# Antibody Fv variants against a Bacteroidota arsenate reductase

The target is arsenate reductase (glutaredoxin) from Bacteroidota.

Target sequence: MIKIYHNKQCSKSCAALDFLQEHTIDLQVQEYLEEVPSKAELIEILSQLGLQPLALIRKNEALFLEKFQQLQLTDEEWVEVMLQNPILIERPIVIKDGKAVIGRPLERVIDLFSPRSS

Starting Fv, with heavy (HC) and light (LC) chains each numbered sequentially: VH: QVQLQQWGAGLLKPSETLSLTCAVYGGPVSIQYWSWIRQPPGKGLEWIGEIKDPDSILYNPSLKSRVTMSVDTSKNQFSLKVSSVTAADTAVYFCARTDDDNGSMDVWGKGTTVTVSS VL: QSVLTQPPSASGTPGQRVSISCSGSSSNVERDNVWWYQQLPGTAPKLLIFNNDQRPSGVPDRFSGSKSGTSASLAISGLRSEDEADYYCAAFDSRLVMAVFGTGTKVTVL

The predicted pose of the binder on its target:
Amino acid sequence: MIKIYHNKQCSKSCAALDFLQEHTIDLQVQEYLEEVPSKAELIEILSQLGLQPLALIRKNEALFLEKFQQLQLTDEEWVEVMLQNPILIERPIVIKDGKAVIGRPLERVIDLFSPRSS
Amino acid sequence: QVQLQQWGAGLLKPSETLSLTCAVYGGPVSIQYWSWIRQPPGKGLEWIGEIKDPDSILYNPSLKSRVTMSVDTSKNQFSLKVSSVTAADTAVYFCARTDDDNGSMDVWGKGTTVTVSS
Amino acid sequence: QSVLTQPPSASGTPGQRVSISCSGSSSNVERDNVWWYQQLPGTAPKLLIFNNDQRPSGVPDRFSGSKSGTSASLAISGLRSEDEADYYCAAFDSRLVMAVFGTGTKVTVL
Repeated sequence: MIKIYHNKQCSKSCAALDFLQEHTIDLQVQEYLEEVPSKAELIEILSQLGLQPLALIRKNEALFLEKFQQLQLTDEEWVEVMLQNPILIERPIVIKDGKAVIGRPLERVIDLFSPRSS
Repeated sequence: QVQLQQWGAGLLKPSETLSLTCAVYGGPVSIQYWSWIRQPPGKGLEWIGEIKDPDSILYNPSLKSRVTMSVDTSKNQFSLKVSSVTAADTAVYFCARTDDDNGSMDVWGKGTTVTVSS
Repeated sequence: QSVLTQPPSASGTPGQRVSISCSGSSSNVERDNVWWYQQLPGTAPKLLIFNNDQRPSGVPDRFSGSKSGTSASLAISGLRSEDEADYYCAAFDSRLVMAVFGTGTKVTVL
């Protein structure tokens, strides 16, 4: 089972989707701006990425710069910020066999299909 | 209101290494994507690559073996090196800010003319 | 190295509409957004159109973009002498994993 959290307005997300469509039949695509992950799902994604919540946030986004940049929030509070503001979630996120990567650059996605990554 | 100032050696001999630097004003270098583009005399634009950080770099595949990009957060600068130059590397080199969402290059440096002697 | 094809030149008289084509492929123009750049002589390129048909602040509405299939088009309505420049389309190519530029079009105002 391979899953991508996709944003169709993002060129790097589209490149990852194109690669995955060419290399697997069993692909689940979630447009996370329309189908926001649950809190439990986002926590699992962070665990599979090996990231603290703030590391998953797109810090060049205008919303972040205007409302959140100066805040000192807990990990749980940053998770809630992403759930309420999914545009802040970095993309694409690709999960294969319980291992996740942020697919920027595309080489990280390609590496998931390497014999060493399995 | 981000502004870019670029500089580097303008005259090289074959086999030397081209080294260019772009300073970022009005914003931090560390949270944005930055690109290098070149334009041979009287010809079109060629994308060289983009960088956000050491783990987020894309290179033009035809140049990848000779190109290195880096970011210096302490100086708020990013840099390009092109090794083993030939006359074919003679061009105006531009640095630019790359939009995280749409991939457009919306702020450009003024360009640095690089000539490789024959 | 460019994978996007444009006519080398286009011309019109003041007030006319000029269109510039950009021919790409299924791995770039068809699947991704197209940008257009204006380059006046001796200057850096300037972003003219992004996301196929959107204009940055300060770009006149007589510049418009469109896309269909593997092709994109830039139109300049009400052509003016200051529009005389080189124009480049661009897109991200998902197979090459890079941004690619068009071959460029020189617009001449007659």

The structures and binding changes described here are computational predictions, not experimental observations.

## The heavy-chain loops and the target's basic residues

The first trial, HC D101I, is predicted to weaken binding. In CDR-H3, HC Asp101 forms salt bridges with target Arg58 and Arg91, although it also lies near target Glu61. The variant cannot be placed reliably on the target, but a hydrocarbon side chain presumably leaves those arginines without their counter-charge. The starting sequence remains the working design.

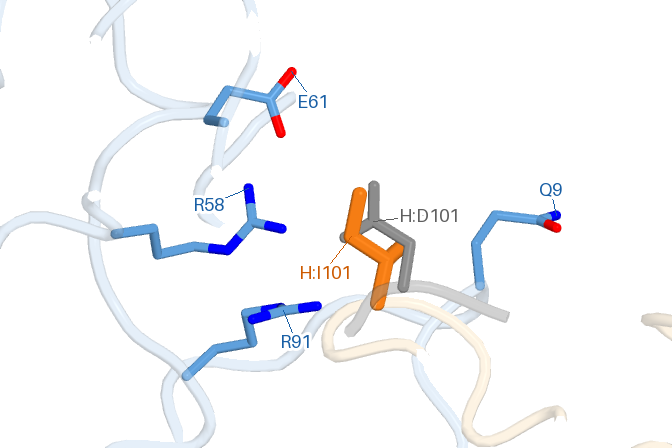
HC D101I beside target Arg58, Glu61 and Arg91, with the old side chain gray, the new one orange and target residues blue. Only one of the repeated predictions is pictured each time, with dashes for its possible hydrogen bonds; the text goes by what most predictions agree on, which may be fewer bonds.

HC Y33K/S56Q is inferior by the score. HC Tyr33 rests against target Lys12 and Arg104 and hydrogen-bonds to the latter, while HC Ser56 only grazes target Arg104, Pro105 and Arg108. The new complex is too uncertain to interpret. A lysine among these positive charges could be repelled, though the trial does not separate the replacements.

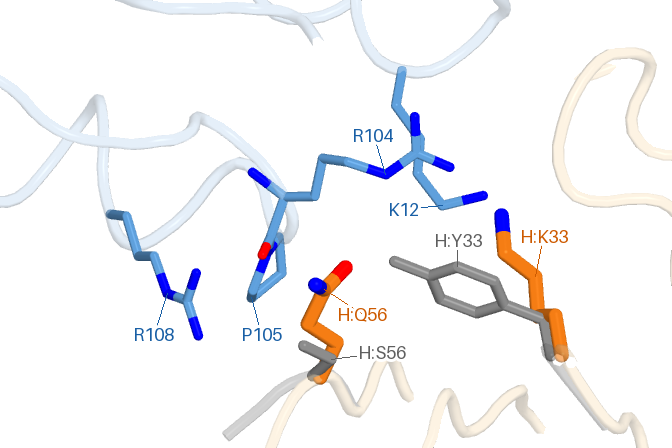
HC Y33K/S56Q laid onto the earlier pose, near target Lys12, Arg104, Pro105 and Arg108.

With HC I31L/D55L, predicted affinity is lower. HC Ile31 lies against target Lys59 and Asn60, with a backbone hydrogen bond to Asn60, and HC Asp55 has a backbone hydrogen bond to target Arg108. No dependable binding mode emerges, so the cause could be the altered branching in CDR-H1, the lost charge in CDR-H2, or both.

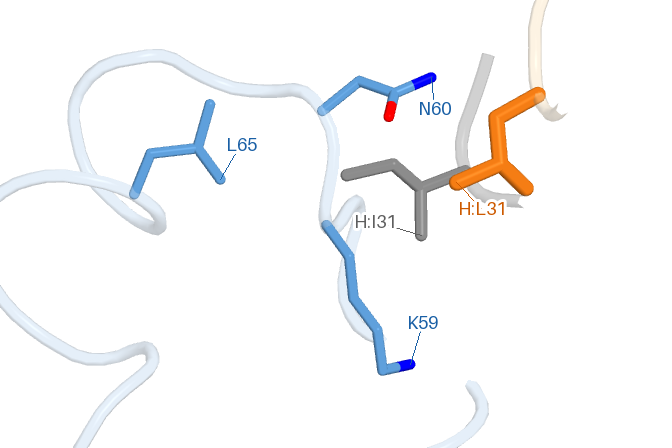
HC I31L with target Lys59, Asn60 and Leu65.

HC D100N is predicted to be deleterious. HC Asp100 pairs with target Arg58, Arg91 and Arg104 and contacts Asn60. Asparagine keeps the shape but removes the charge, and the variant's placement is uncertain. Attraction to the arginines apparently outweighs any repulsion from nearby target Glu90.

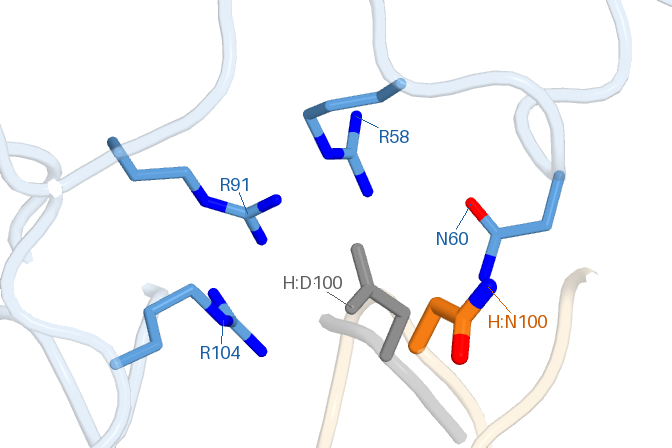
HC D100N laid onto the earlier pose, among target Arg58, Asn60, Arg91 and Arg104.

## Around target Ser11 and Leu106

LC D32Q is predicted to strengthen binding and enters the working design. In CDR-L1, LC Asp32 touches and hydrogen-bonds to target Ser11. Glutamine instead lies against target Cys14 and hydrogen-bonds to the backbone of Cys14 and Ala15. Its longer reach and ability to donate hydrogen bonds probably suit this helix. Elsewhere, HC Leu58 loses its packing against target Pro105.

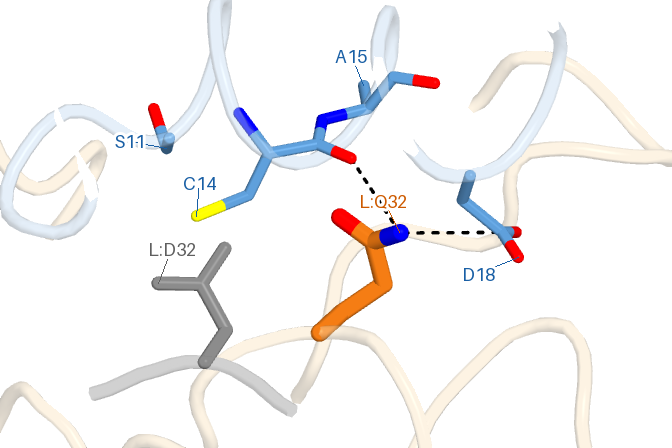
LC D32Q beside target Ser11, Cys14, Ala15 and Asp18.

HC D101A is far inferior by the score. In the working design, HC Asp101 has a salt bridge to target Arg91 and a main-chain hydrogen bond to the backbone of target Ser11. Alanine yields no trustworthy complex. Since small and bulky nonpolar residues both fare badly here, the missing carboxylate is a likelier explanation than crowding.

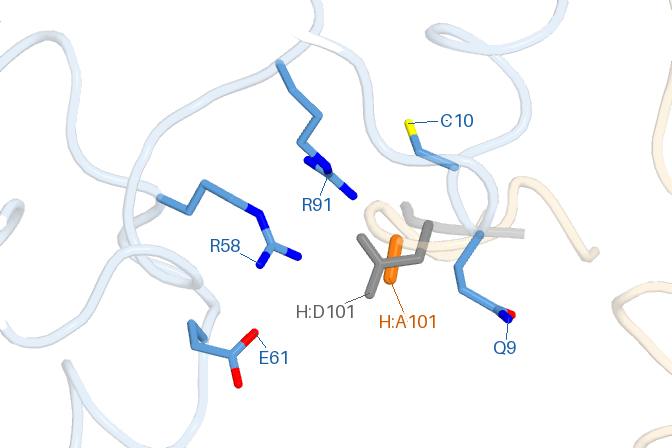
HC D101A with target Gln9, Cys10, Arg58, Glu61 and Arg91.

HC N102R/LC V97I is predicted to be neutral and is not carried forward. HC residue 102 stays at the fringe, near target Ser11. LC Ile97 keeps valine's contact with target Leu106 and adds Ile110, and LC Phe92 also reaches Leu106. However, LC Gln32 loses its hydrogen bonds to the target backbone, and LC Asn51 its bond to target Gln9. Gains and losses may simply cancel.

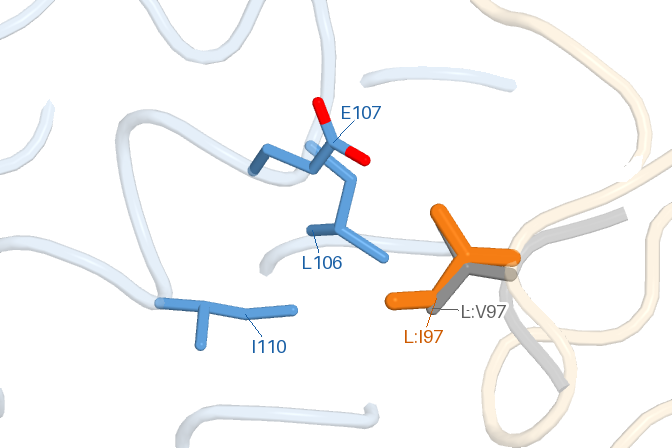
LC V97I near target Leu106, Glu107 and Ile110.

## CDR-H2, CDR-H3 and their light-chain neighbors

HC L58S gives much higher predicted affinity and joins the working design. Leucine by now only brushes target Pro105 and Glu107, whereas the serine hydroxyl hydrogen-bonds to Glu107. CDR-L3 gains packing too, with LC Phe92 against target Leu106 and LC Val97 against target Glu107 and Ile110. A small polar residue seems to let this target helix settle against both chains.

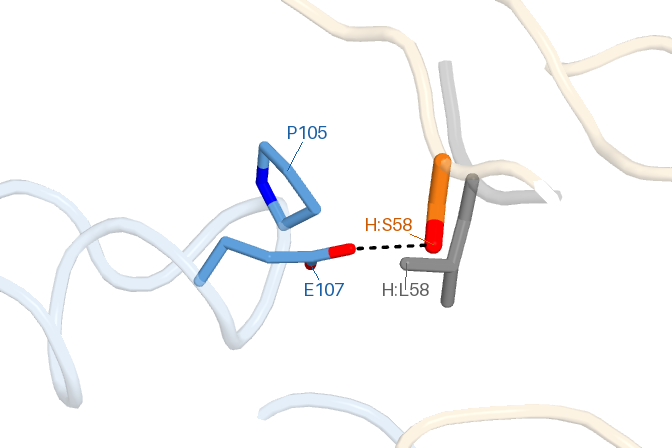
HC L58S beside target Pro105 and Glu107.

HC D55L/LC N51I is predicted to be strongly deleterious. The contacts do not explain this: HC Leu55 retains the backbone hydrogen bond to target Arg108, LC residue 51 remains marginal to target Gln9, and LC Trp35 even gains contact with target Ser11. HC D55L has now appeared in two unfavorable pairs, but without being tested alone.

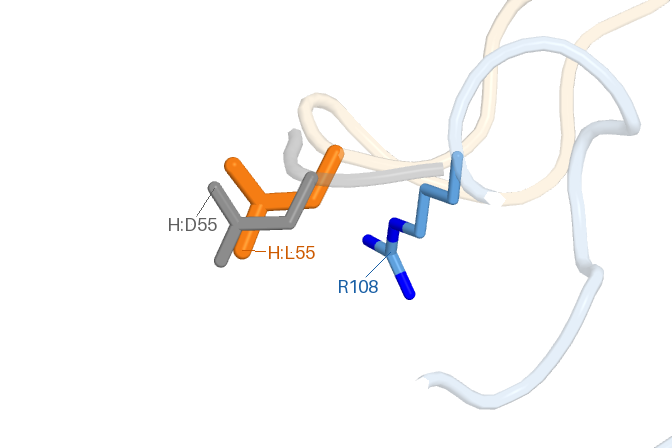
HC D55L next to target Arg108.

HC G103S leaves predicted affinity about the same, so the working design keeps glycine. HC Gly103 has a backbone hydrogen bond to target Ser11, and serine hydrogen-bonds to both Ser11 and Lys12. There appears to be room for a hydroxyl, though its bonds may only repay the cost of taking it out of water.

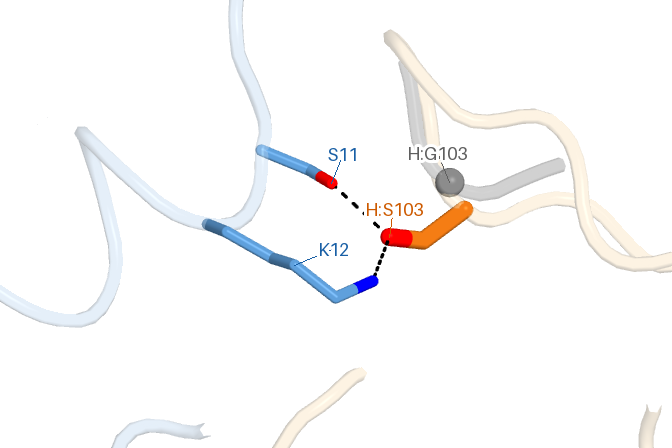
HC G103S with target Ser11 and Lys12.

HC S58N is predicted to weaken binding sharply. Asparagine loses serine's hydrogen bond to target Glu107 and merely skims Pro105. LC Val97 also loses contact with target Glu107, and HC Asp100 its hydrogen bond to target Asn60, although LC Arg31 gains contact with target Glu22. Taken with leucine, this suggests that polarity alone is insufficient and that the site favors serine's short reach.

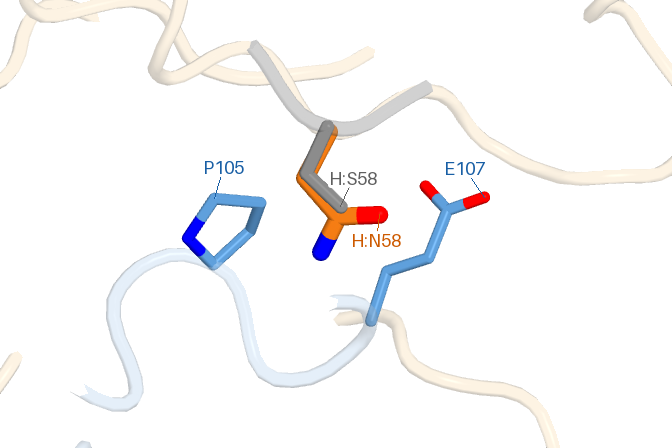
HC S58N beside target Pro105 and Glu107.

HC E50Y/LC F92I is far inferior by the score. HC Glu50 forms a salt bridge with target Lys12, and the LC Phe92 ring lies against target Ala15 and Leu106. The variant has no reliably modelled orientation. It removes both a complementary charge and a broad aromatic surface, and either loss could be responsible.

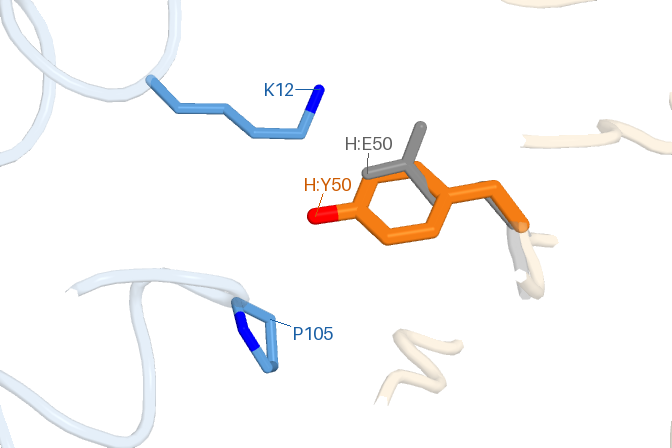
HC E50Y near target Lys12 and Pro105.

HC D100N, tried now on the current working design, again lowers predicted affinity. This time the new contacts can be read. Asparagine retains the packing against target Asn60 and the backbone hydrogen bond to Arg104, but loses the salt bridges to Arg58 and Arg104 and the hydrogen bond to Asn60. That supports the inference that charge matters here beyond shape.

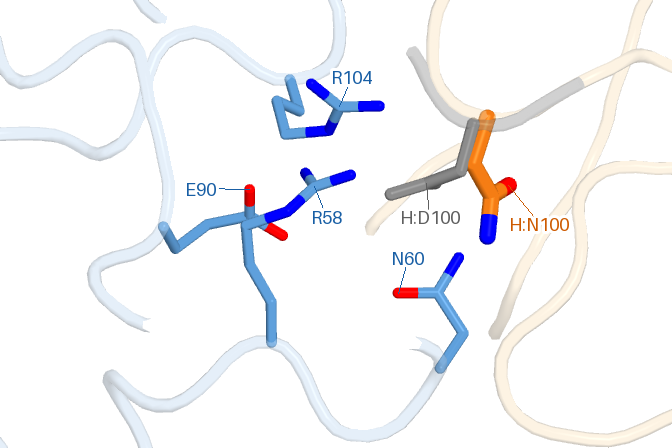
HC D100N among target Arg58, Asn60, Glu90 and Arg104.

The charge reversal HC D101K is predicted to be deleterious. Lysine preserves the main-chain hydrogen bond with target Ser11 and pairs with Glu61, previously an unfavorable neighbor. It gives up aspartate's salt bridges to target Arg58 and Arg91, however, and the new pairing apparently cannot compensate in this mostly basic patch.

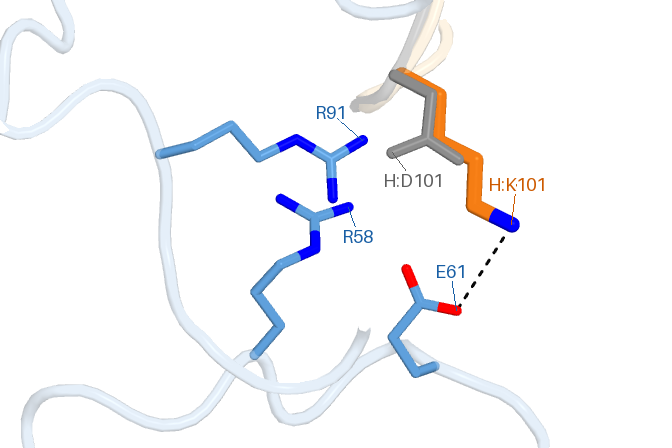
HC D101K with target Arg58, Glu61 and Arg91.

HC G103T is inferior by the score. Threonine presses against target Ser11 and Lys12 without the hydrogen bonding that glycine or serine provides. HC Asn102 picks up a backbone hydrogen bond to target Ser11, and LC Gln32 a contact with target Ala15. Since serine is tolerated, threonine's extra methyl group probably crowds a tight spot.

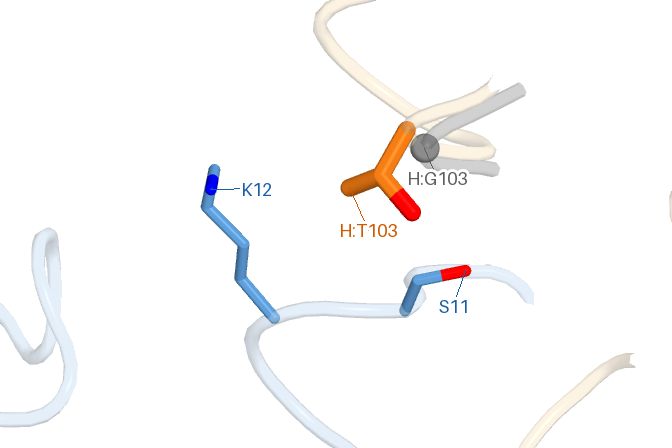
HC G103T with target Ser11 and Lys12.

## The light chain along the target's Ser11–Glu22 helix

LC N33F/S94V is predicted to be strongly beneficial, and both replacements enter the working design. LC Asn33 scarcely reaches target Lys8, whereas phenylalanine lies across target Gln9, Ser11 and Cys14. LC Val94 gives up serine's hydrogen bond to target Asp18 but covers Ala15, Asp18 and Phe19, and LC Gln32 gains packing against Ala15. Burying more of this helix plausibly explains the gain, although neither replacement can be credited alone.

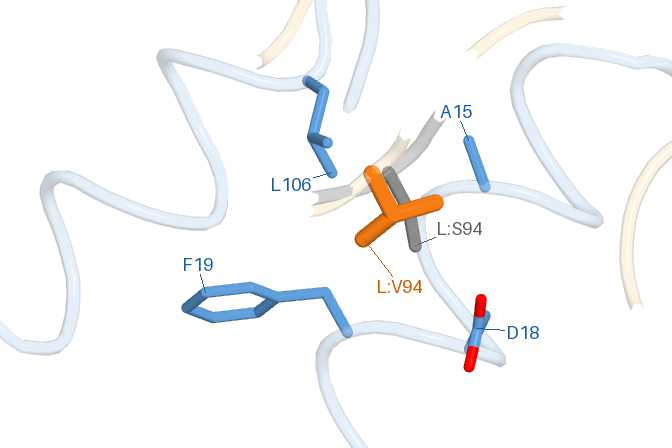
LC S94V near target Ala15, Asp18, Phe19 and Leu106.

LC Q32L/F92M is predicted to weaken binding and is not kept. LC Gln32 at this stage touches target Ala15 and hydrogen-bonds to Asp18; leucine contacts Cys14 and Ala15 but cannot make that bond. LC Met92 keeps phenylalanine's contact with target Leu106 and loses Ala15. Elsewhere, LC Phe33 loses target Gln9, while HC Tyr33 gains target Arg104 and LC Val94 gains target Leu106. The missing amide, the missing ring or both may outweigh these additions.

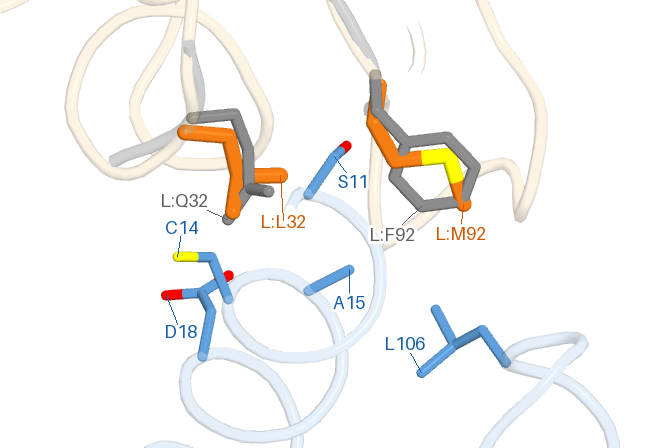
LC Q32L/F92M with target Ser11, Cys14, Ala15, Asp18 and Leu106.

## The whole interface

The best design in the series carries HC L58S and LC D32Q/N33F/S94V. Its predicted affinity is much higher than that of the start, and its interface is modelled with confidence.

Its sequence: VH: QVQLQQWGAGLLKPSETLSLTCAVYGGPVSIQYWSWIRQPPGKGLEWIGEIKDPDSISYNPSLKSRVTMSVDTSKNQFSLKVSSVTAADTAVYFCARTDDDNGSMDVWGKGTTVTVSS VL: QSVLTQPPSASGTPGQRVSISCSGSSSNVERQFVWWYQQLPGTAPKLLIFNNDQRPSGVPDRFSGSKSGTSASLAISGLRSEDEADYYCAAFDVRLVMAVFGTGTKVTVL

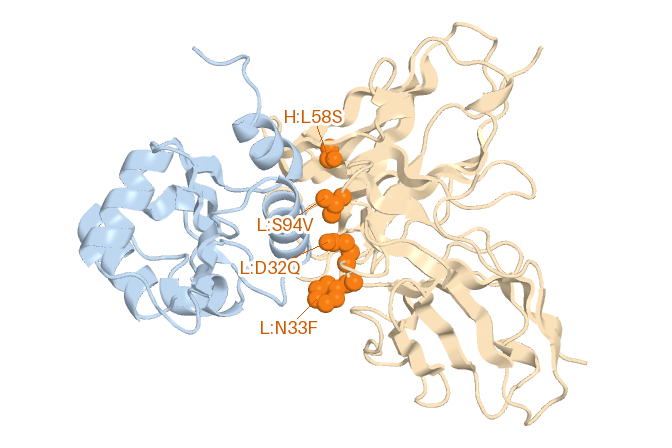
The whole final complex, with the target pale blue, the binder pale orange and side chains that differ from the start as orange spheres.

On the heavy chain, the predictions favor carboxylates facing the target's basic loops: HC Asp100 toward target Arg58 and Arg104, and HC Asp101 toward target Arg58 and Arg91. Every replacement tried at these positions is unfavorable. They also favor small residues at two sites, serine at HC 58 to hydrogen-bond with target Glu107, and glycine or serine at HC 103 beside target Ser11. HC Tyr33 and Glu50 at target Lys12, HC Ile31 at target Lys59 and Asn60, and HC Asp55 at target Arg108 look worth keeping, though that evidence comes only from paired replacements.

On the light chain, the predictions favor nonpolar coverage of the target's Ser11–Glu22 helix, with polar partners alongside. LC Phe33 and Val94, supported as a pair, supply that coverage together with LC Phe92. LC Gln32 hydrogen-bonds to the helix, and LC Arg31 pairs with target Asp18 and Glu22. At LC 97, valine and apparently isoleucine suit the surface around target Leu106 and Ile110.

The predictions argue against neutralizing or reversing the charges at HC 100 and 101 and against going larger than serine at HC 58 or 103. They also give little support to trading an existing salt bridge for hydrophobic bulk.